# Reading the interface between a minibinder and the BrnT toxin

The starting design is a 90-residue helical minibinder that lays its third and fourth helices against BrnT, the toxin component of a type II toxin-antitoxin system from Thermodesulfobacteriota.

Target sequence: MDIWHTLNGFDFVWDEKKARKNLISHNISFEEACEVFFDPFYKLEDASRHGEERRGLIGYSESGRMLYVVSVEKGDEAWRIVSARKAVKKERRQYEEENDFV

Starting design: MSELLKVIDELIEALEEAKDEEIFKNKKKYKETKKRIRVLYYAMKELYKKEYEKASEEVKKEIEEKLIKAYKKIIETQENDYVLEQKAKQ

In silico complex, binder last:
Amino acid sequence: MDIWHTLNGFDFVWDEKKARKNLISHNISFEEACEVFFDPFYKLEDASRHGEERRGLIGYSESGRMLYVVSVEKGDEAWRIVSARKAVKKERRQYEEENDFV
Amino acid sequence: MSELLKVIDELIEALEEAKDEEIFKNKKKYKETKKRIRVLYYAMKELYKKEYEKASEEVKKEIEEKLIKAYKKIIETQENDYVLEQKAKQ
Repeated sequence: MDIWHTLNGFDFVWDEKKARKNLISHNISFEEACEVFFDPFYKLEDASRHGEERRGLIGYSESGRMLYVVSVEKGDEAWRIVSARKAVKKERRQYEEENDFV
Repeated sequence: MSELLKVIDELIEALEEAKDEEIFKNKKKYKETKKRIRVLYYAMKELYKKEYEKASEEVKKEIEEKLIKAYKKIIETQENDYVLEQKAKQ
């Protein structure tokens, strides 16, 4: 069953069973995953699989966790959340190298 | 005009500037623009904590409208940067 969530004027959608599995497996809700879209420094990468165009986002949630979020664009200003997990060391370095402004 | 509203406007302007291809190609200017965005973003978050709950209903509505614009601009800027990065790889 698709769950719709609005955050900061943008619509997000996900499968309820996938969101529950992700919360159990990673301790990350898809509501928190949506927050990464609003980190002005998030890093985008291609996460496409099996001919489906997907984007990987590396960035911070509001609680301060750095996440890797896989999404599919569903139209202008709408995204499907596919999965979310904590960023690994390589992904942290990608984010930090891109955004080191000092 | 409240300080929060001023900072949100400045953030929107800085995000629009970051989309400029000429700035994207100039590493020094790009880093300066991203640093300005960082400062403004965190200032906005701190000012929101201080000002939003005290604001009149009319001012709260204006803050919310500007925040939506700023968040839309954040997403657009990141998508624009991604597109420009892909072009540079071709």

Nothing here is measured in the laboratory: the structures and all effects on binding are computed predictions.

On helix 3, binder K34, I37 and R38 gather around target F41, while binder K35 and R38 touch target F101. Binder Y41 rests on target P40, and binder K45 forms a salt bridge with target E62.

On helix 4, binder Y71, I74 and I75 cover a largely nonpolar patch that includes target F10, F37, F38, P40 and W79. Binder Q78 hydrogen-bonds to the backbone of target Y42, and binder Y82 lies across target L44, E45 and R55. Binder K72, E79 and E85 pair with the opposite charges of target E77, R55 and K43, respectively.

Each mutant is built from and compared with the reference, meaning the best design so far. All substitutions are in the binder.

## Around target P40 and its flanking surfaces

Y41→F/D81→E/A88→L outperforms the starting design in silico. Binder position 41 loses its hydroxyl but keeps a ring against target P40. Binder D81 has no stable partner, whereas glutamate, one methylene longer, reaches target K43 to form a salt bridge. Position 88 makes no lasting contact either way. The new bridge is a plausible contributor, though the three effects cannot be separated here. All three substitutions pass into the reference.

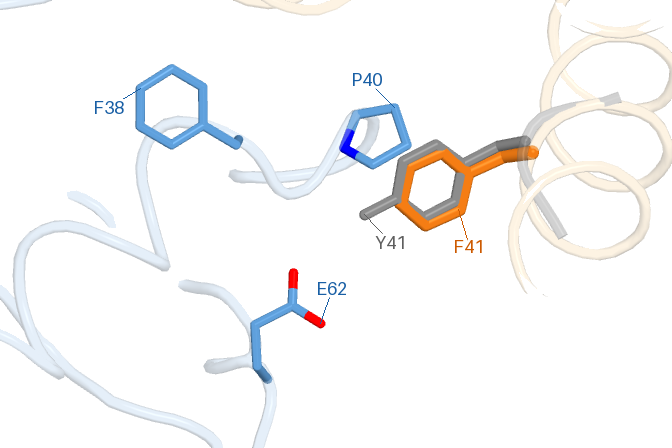
Binder Y41→F beside target F38, P40 and E62, with the old side chain in gray, the new one in orange and target residues in blue. The close-ups each come from a single predicted structure, whose polar contacts are dashed; the text follows the consensus of the predictions, so the two can differ.

With I74→L, the design ranks worse, and isoleucine stays. Either isomer at this helix 4 position touches target F38 and P40. Elsewhere, binder I37 loses contact with target F41, binder E81 comes near the like-charged target E98, and binder Y82 picks up target D46. Moving the side chain's branch point may alter how both helices settle, even though its size is unchanged.

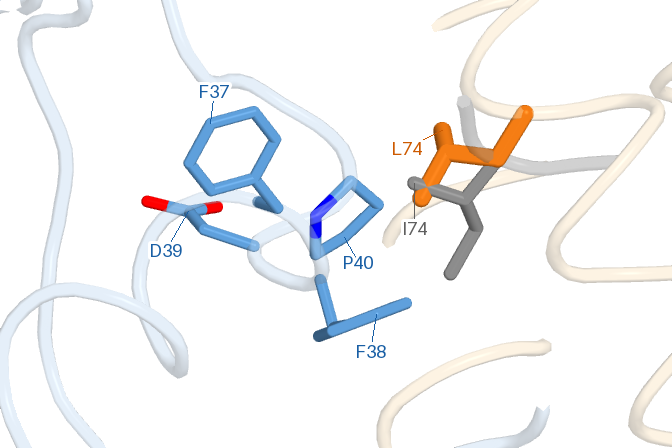
Binder I74→L beside target F37, F38, D39 and P40.

K34→A/K45→R/I68→F weakens the modelled interaction and is not kept. In the reference, binder K34 lies against target F41 and hydrogen-bonds to target N99, albeit near the positive target K43; alanine only grazes that phenylalanine. Binder R45 meets target E62 through packing and a backbone hydrogen bond, replacing the salt bridge. Binder I68 hardly reaches target N8, while the larger F68 settles on target G9 and F10.

Meanwhile, binder I74 and I75 both lose target F38, and the hydrogen bond from binder Q78 moves from the backbone of target Y42 to that of P40. New contacts at the edge seem not to repay these disturbances in the middle.

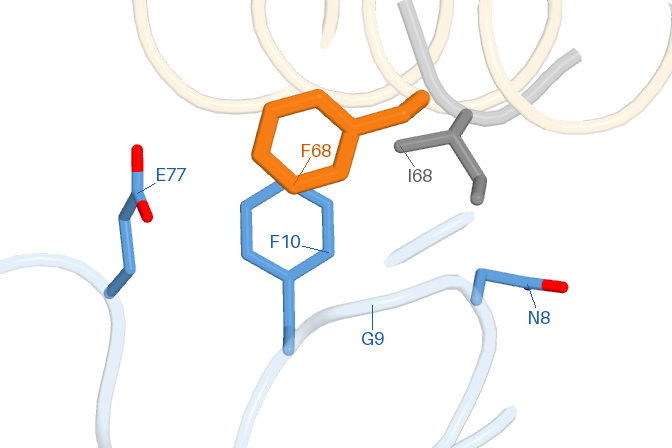
Binder I68→F beside target N8, G9, F10 and E77.

The mutant K34→I/I74→L/Y82→F underperforms in silico, so the reference holds. Binder I34 keeps none of lysine's contacts, and binder L74 retains target P40 but not F38. Binder F82 preserves tyrosine's partners and adds target D46. Binder R38 and Y42 gain contacts, but binder I37 again comes off target F41. Since I74→L ranks worse alone, this result says little about the other two substitutions.

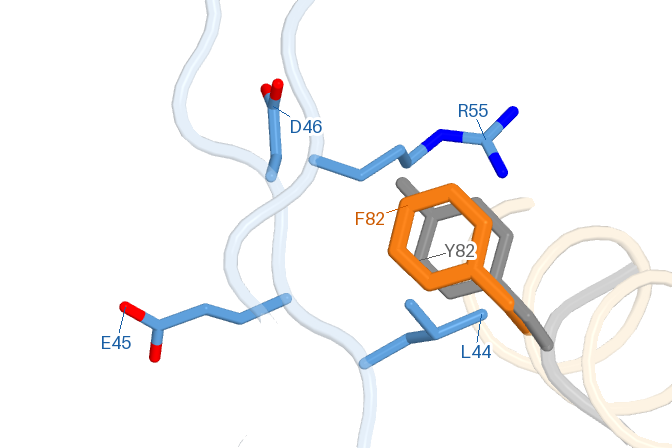
Binder Y82→F beside target L44, E45, D46 and R55.

## Helix 3 and the target's C-terminal tail

R38→V ranks far worse and is discarded. In the reference, binder R38 lies against target F41 and F101 and hydrogen-bonds to the backbone of target N99. The mutant cannot be placed reliably on the target, so its contacts are unknown. Arginine offers length and a flat, charged end that suits aromatic rings, and short, branched valine probably cannot fill that role.

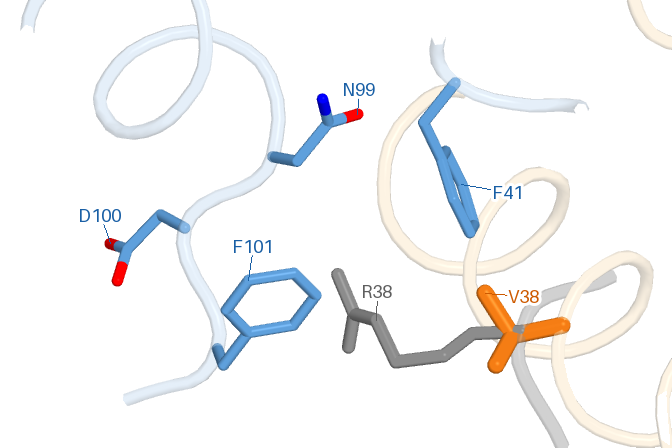
The site of binder R38→V, with target F41, N99, D100 and F101.

Under K31→Q/I37→F/R38→K, the modelled interaction gets weaker, leaving the reference unchanged. Binder position 31 trades a salt bridge with target D100 for contact with F101. Binder F37 touches target P40 as well as F41, while binder K38 keeps target F41 but loses F101 and N99. The bridge from binder E81 to target K43 also disappears, and binder Q78 again switches from target Y42 to P40. Lost polar contacts may outweigh the added packing, but no single substitution can be blamed.

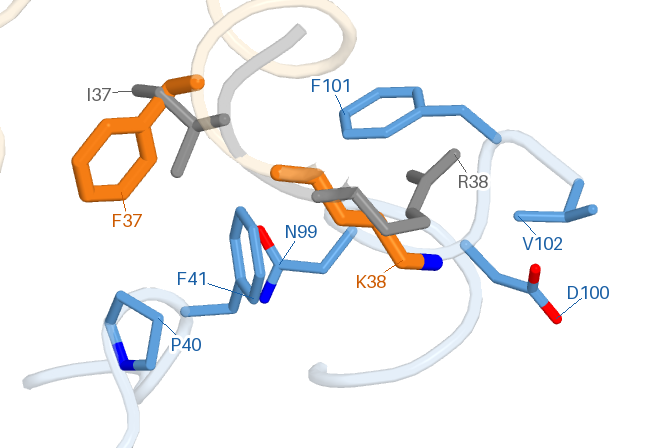
Binder R38→K and I37→F beside target P40, F41 and the tail from N99 to V102.

## Aromatic and charged positions along both helices

Y71→V/K72→L/Y82→R underperforms by a wide margin in silico and is dropped. It removes the ring of binder Y71 from target N8 and F38, the charge that pairs binder K72 with target E77, and the ring of binder Y82 from target L44, E45 and R55. No dependable binding arrangement emerges. Losing broad aromatic surfaces at both ends of the helix 4 patch is a likely cost, and an arginine near target R55 might add repulsion.

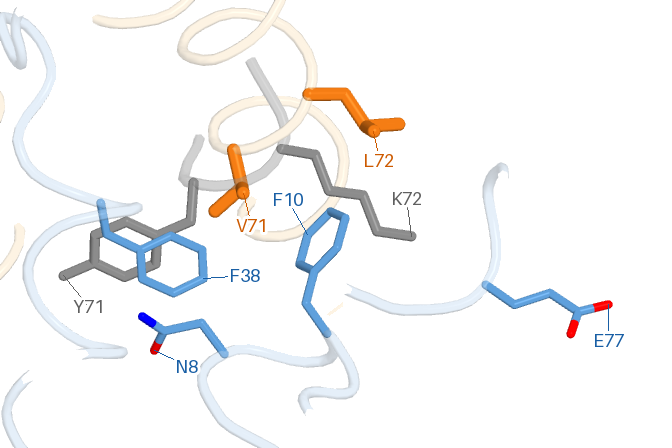
The sites of binder Y71→V and K72→L, with target N8, F10, F38 and E77.

K35→E ranks better and joins the reference. In this comparison, neither side chain at this helix 3 position holds a consistent contact with the target, so contacts do not explain the gain. One possibility is that glutamate eases repulsion within a lysine-rich stretch of the binder.

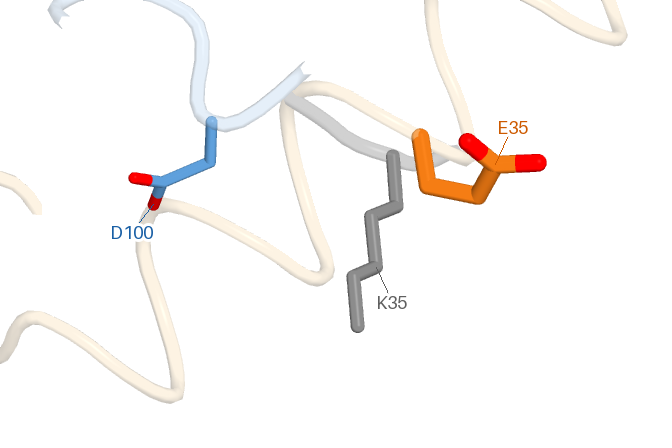
Binder K35→E, shown with target D100.

R38→V, now made alongside binder E35, leaves the modelled interaction much weaker, and arginine is retained. This time the contacts can be read: valine touches target F41, as arginine does, but neighboring binder I37 loses that ring. Merely reaching the same partner appears insufficient to replace arginine in this cluster.

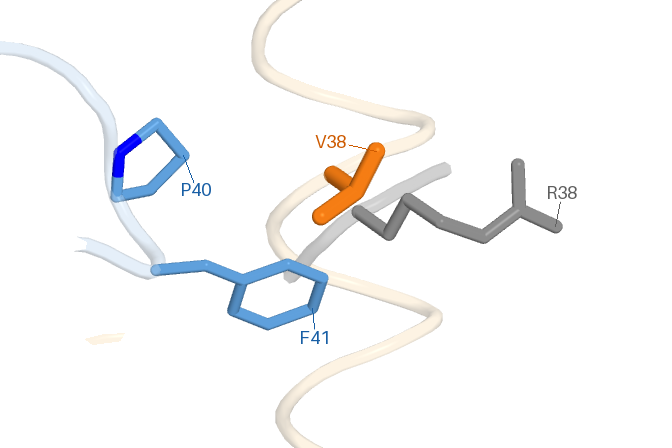
Binder R38→V beside target P40 and F41.

The single substitution E81→M ranks worse, so glutamate remains. Methionine is long but uncharged, and it gives up the salt bridge to target K43 without finding another partner. Binder K34 gains a hydrogen bond to the backbone of target E98, while binder Q78 shifts from target Y42 to P40. This isolated change supports the idea that the charge at binder position 81 is useful.

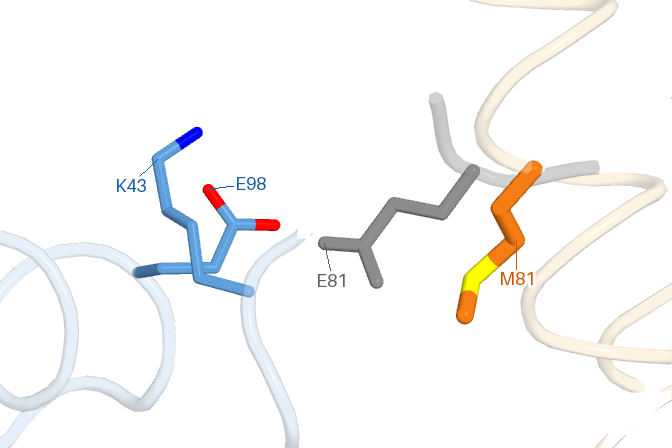
Binder E81→M beside target K43 and E98.

## The surface over target F38 and P40

In silico, binder F41→T greatly underperforms and is set aside. The reference's phenylalanine rests on target P40, a common pairing of an aromatic face with a proline ring. The threonine mutant yields no trustworthy placement. Both tyrosine and phenylalanine make this contact, which suggests that the position needs a broad ring that threonine cannot supply.

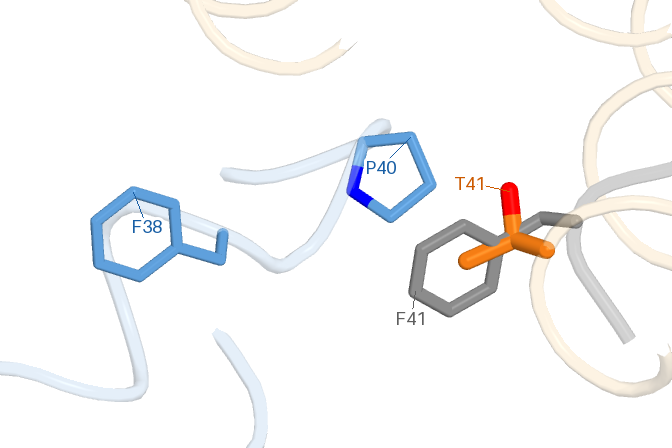
The site of binder F41→T, with target F38 and P40.

Made on the current reference, I74→L ranks far worse and is again left out. Leucine still touches target F38 and P40, but binder I37 loses target F41 and binder I75 loses target F38. The loss at binder I37 recurs in every mutant carrying L74, suggesting that isoleucine's shape helps other side chains stay seated.

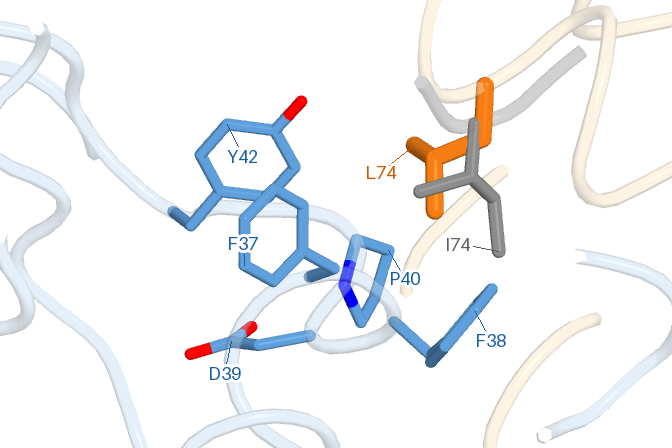
Binder I74→L beside target F37, F38, D39, P40 and Y42.

Y71→H/I74→T/Y82→H sharply weakens the modelled interaction, and the reference stands. The complex is too uncertain for new contacts to be assigned. Smaller, more polar side chains replace those that cover target F38 and P40 and the strand bearing target L44. Poorer burial of these nonpolar surfaces is a reasonable explanation, though the share of each substitution is unknown.

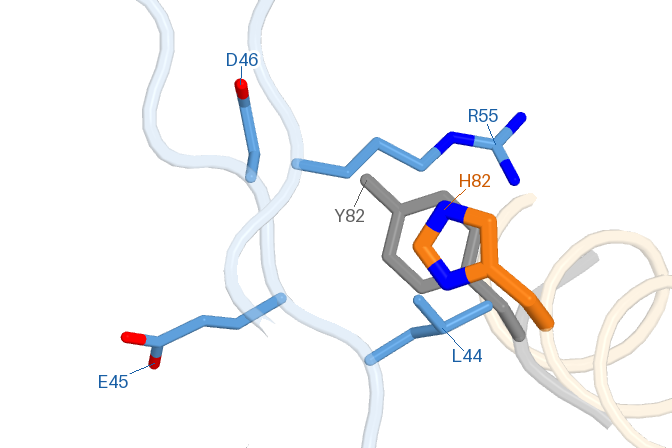
The site of binder Y82→H, with target L44, E45, D46 and R55.

## The target's tail and central loop

K31→P ranks about level with the reference and is not adopted. Binder K31 only brushes target D100 at this stage, and proline touches target F101 instead. Proline often disrupts helices, but it may be tolerated here because the position lies early in helix 3.

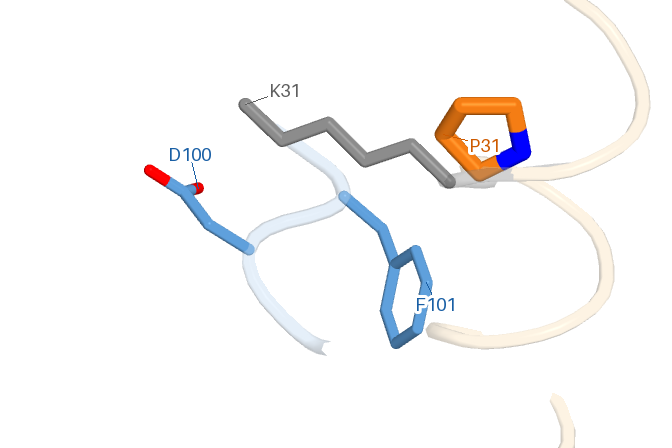
Binder K31→P beside target D100 and F101.

With Q78→R, the modelled interaction gets much stronger, and this mutant becomes the reference. Binder Q78, on helix 4, touches target Y42 and hydrogen-bonds to its backbone. Arginine bonds to the backbones of both target P40 and Y42 while lying along target P40, F41 and Y42. Binder K34 also gains a hydrogen bond to the backbone of target E98.

In earlier mutants, glutamine exchanges one of these loop backbone partners for the other. Arginine is longer and carries several hydrogen-bond donors, which probably lets it hold both at once. Backbone carbonyls can thus give arginine a favorable site without any salt bridge.

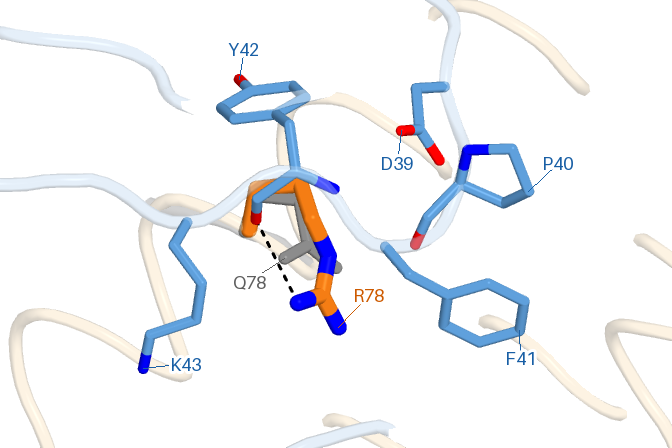
Binder Q78→R beside target D39, P40, F41, Y42 and K43.

## The edges of the interface

Y71→I underperforms the new reference in silico, so tyrosine stays. Isoleucine keeps target N8 and F38 and adds F10, while binder I68 and K72 gain packing against target G9 and E77, respectively. However, binder I74 and I75 both lose target F38. The tyrosine ring may help hold helix 4 where its neighbors fit, so a substitution has to be judged beyond its own contacts.

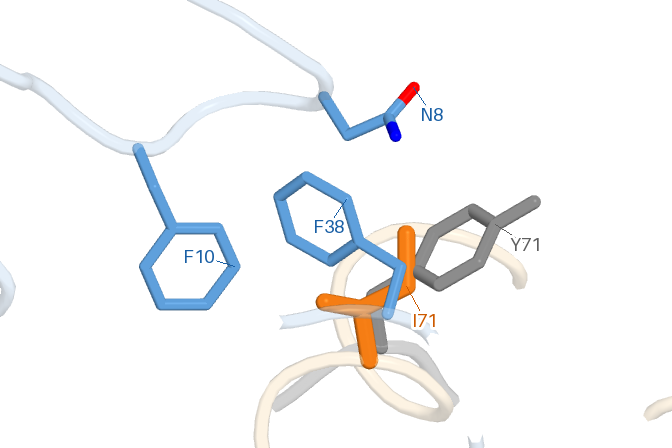
Binder Y71→I beside target N8, F10 and F38.

After L40→A/K50→E/E85→K, the ranking is essentially unchanged, and none of the three is carried forward. Binder positions 40 and 50, on helix 3, have no persistent target contact before or after. Replacing binder E85 removes both a salt bridge with target K43 and a close approach to the negative target E98. The lost attraction and the relieved repulsion may roughly cancel.

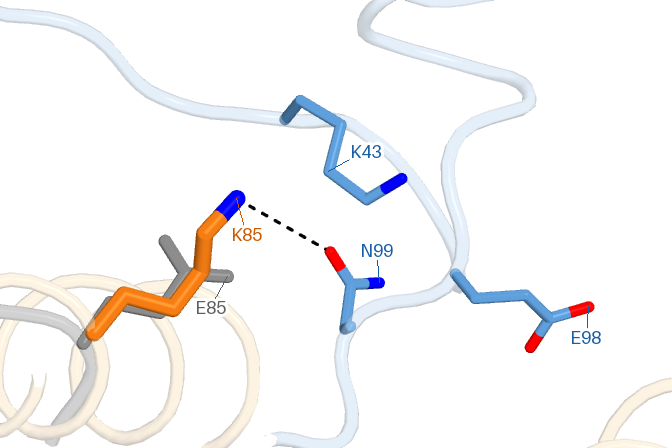
Binder E85→K, shown with target K43, E98 and N99.

K45→F/K72→R/E79→N ranks worse than the reference and is not retained. Binder F45 gives up the salt bridge to target E62 and finds no lasting replacement. Binder R72 preserves lysine's packing against target F10 and its bridge to E77, while binder position 79 only skims the target in either form. The missing bridge to target E62 is the clearest change, although its effect is not isolated.

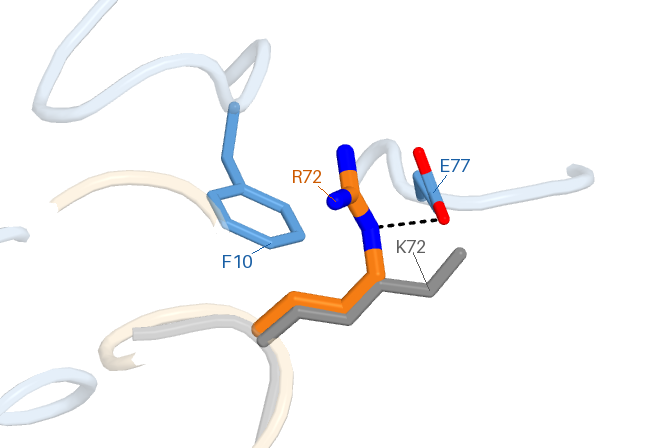
Binder K72→R beside target F10 and E77.

## The interface as a whole

The best design carries K35→E/Y41→F/Q78→R/D81→E/A88→L. It ranks far better than the starting design, and its interface is predicted with confidence. In this complex, binder E35 also touches target F101.

Final design: MSELLKVIDELIEALEEAKDEEIFKNKKKYKETKERIRVLFYAMKELYKKEYEKASEEVKKEIEEKLIKAYKKIIETRENEYVLEQKLKQ

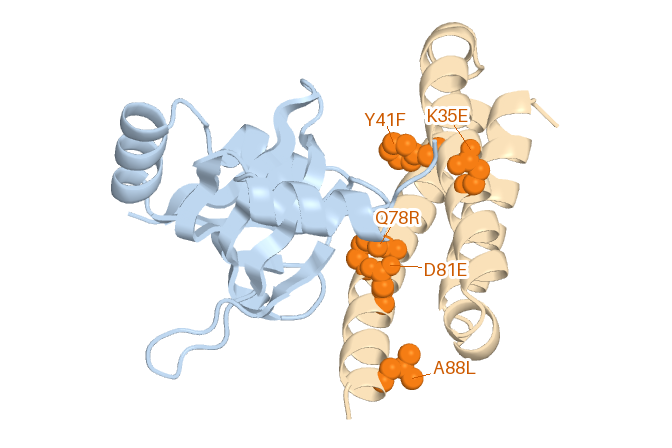
The whole final complex, with the target in pale blue, the binder in pale orange and side chains that differ from the start as orange spheres.

The predictions favor a binder that fits closely around the target segment from F38 to K43. On helix 4, that means arginine at 78 to engage the loop backbone, isoleucine at 74 over target F38 and P40, tyrosine at 71 against target N8 and F38, and glutamate at 81 to pair with target K43. On helix 3, they favor an aromatic ring at binder position 41 over target P40, arginine at 38 beside target F41 and F101, and, for less clear reasons, glutamate over lysine at 35.

The favored design also keeps nonpolar I75, aromatic Y82, and lysines at 34, 45 and 72, though none of these is tested alone. Binder positions 31, 40, 50 and 85 appear more tolerant. The predictions argue against short, branched replacements at binder positions 38, 41 and 71, against leucine at 74, and against exchanging the charge at 81 for methionine. More broadly, they disfavor gaining peripheral contacts while loosening the packing around target F38 and F41.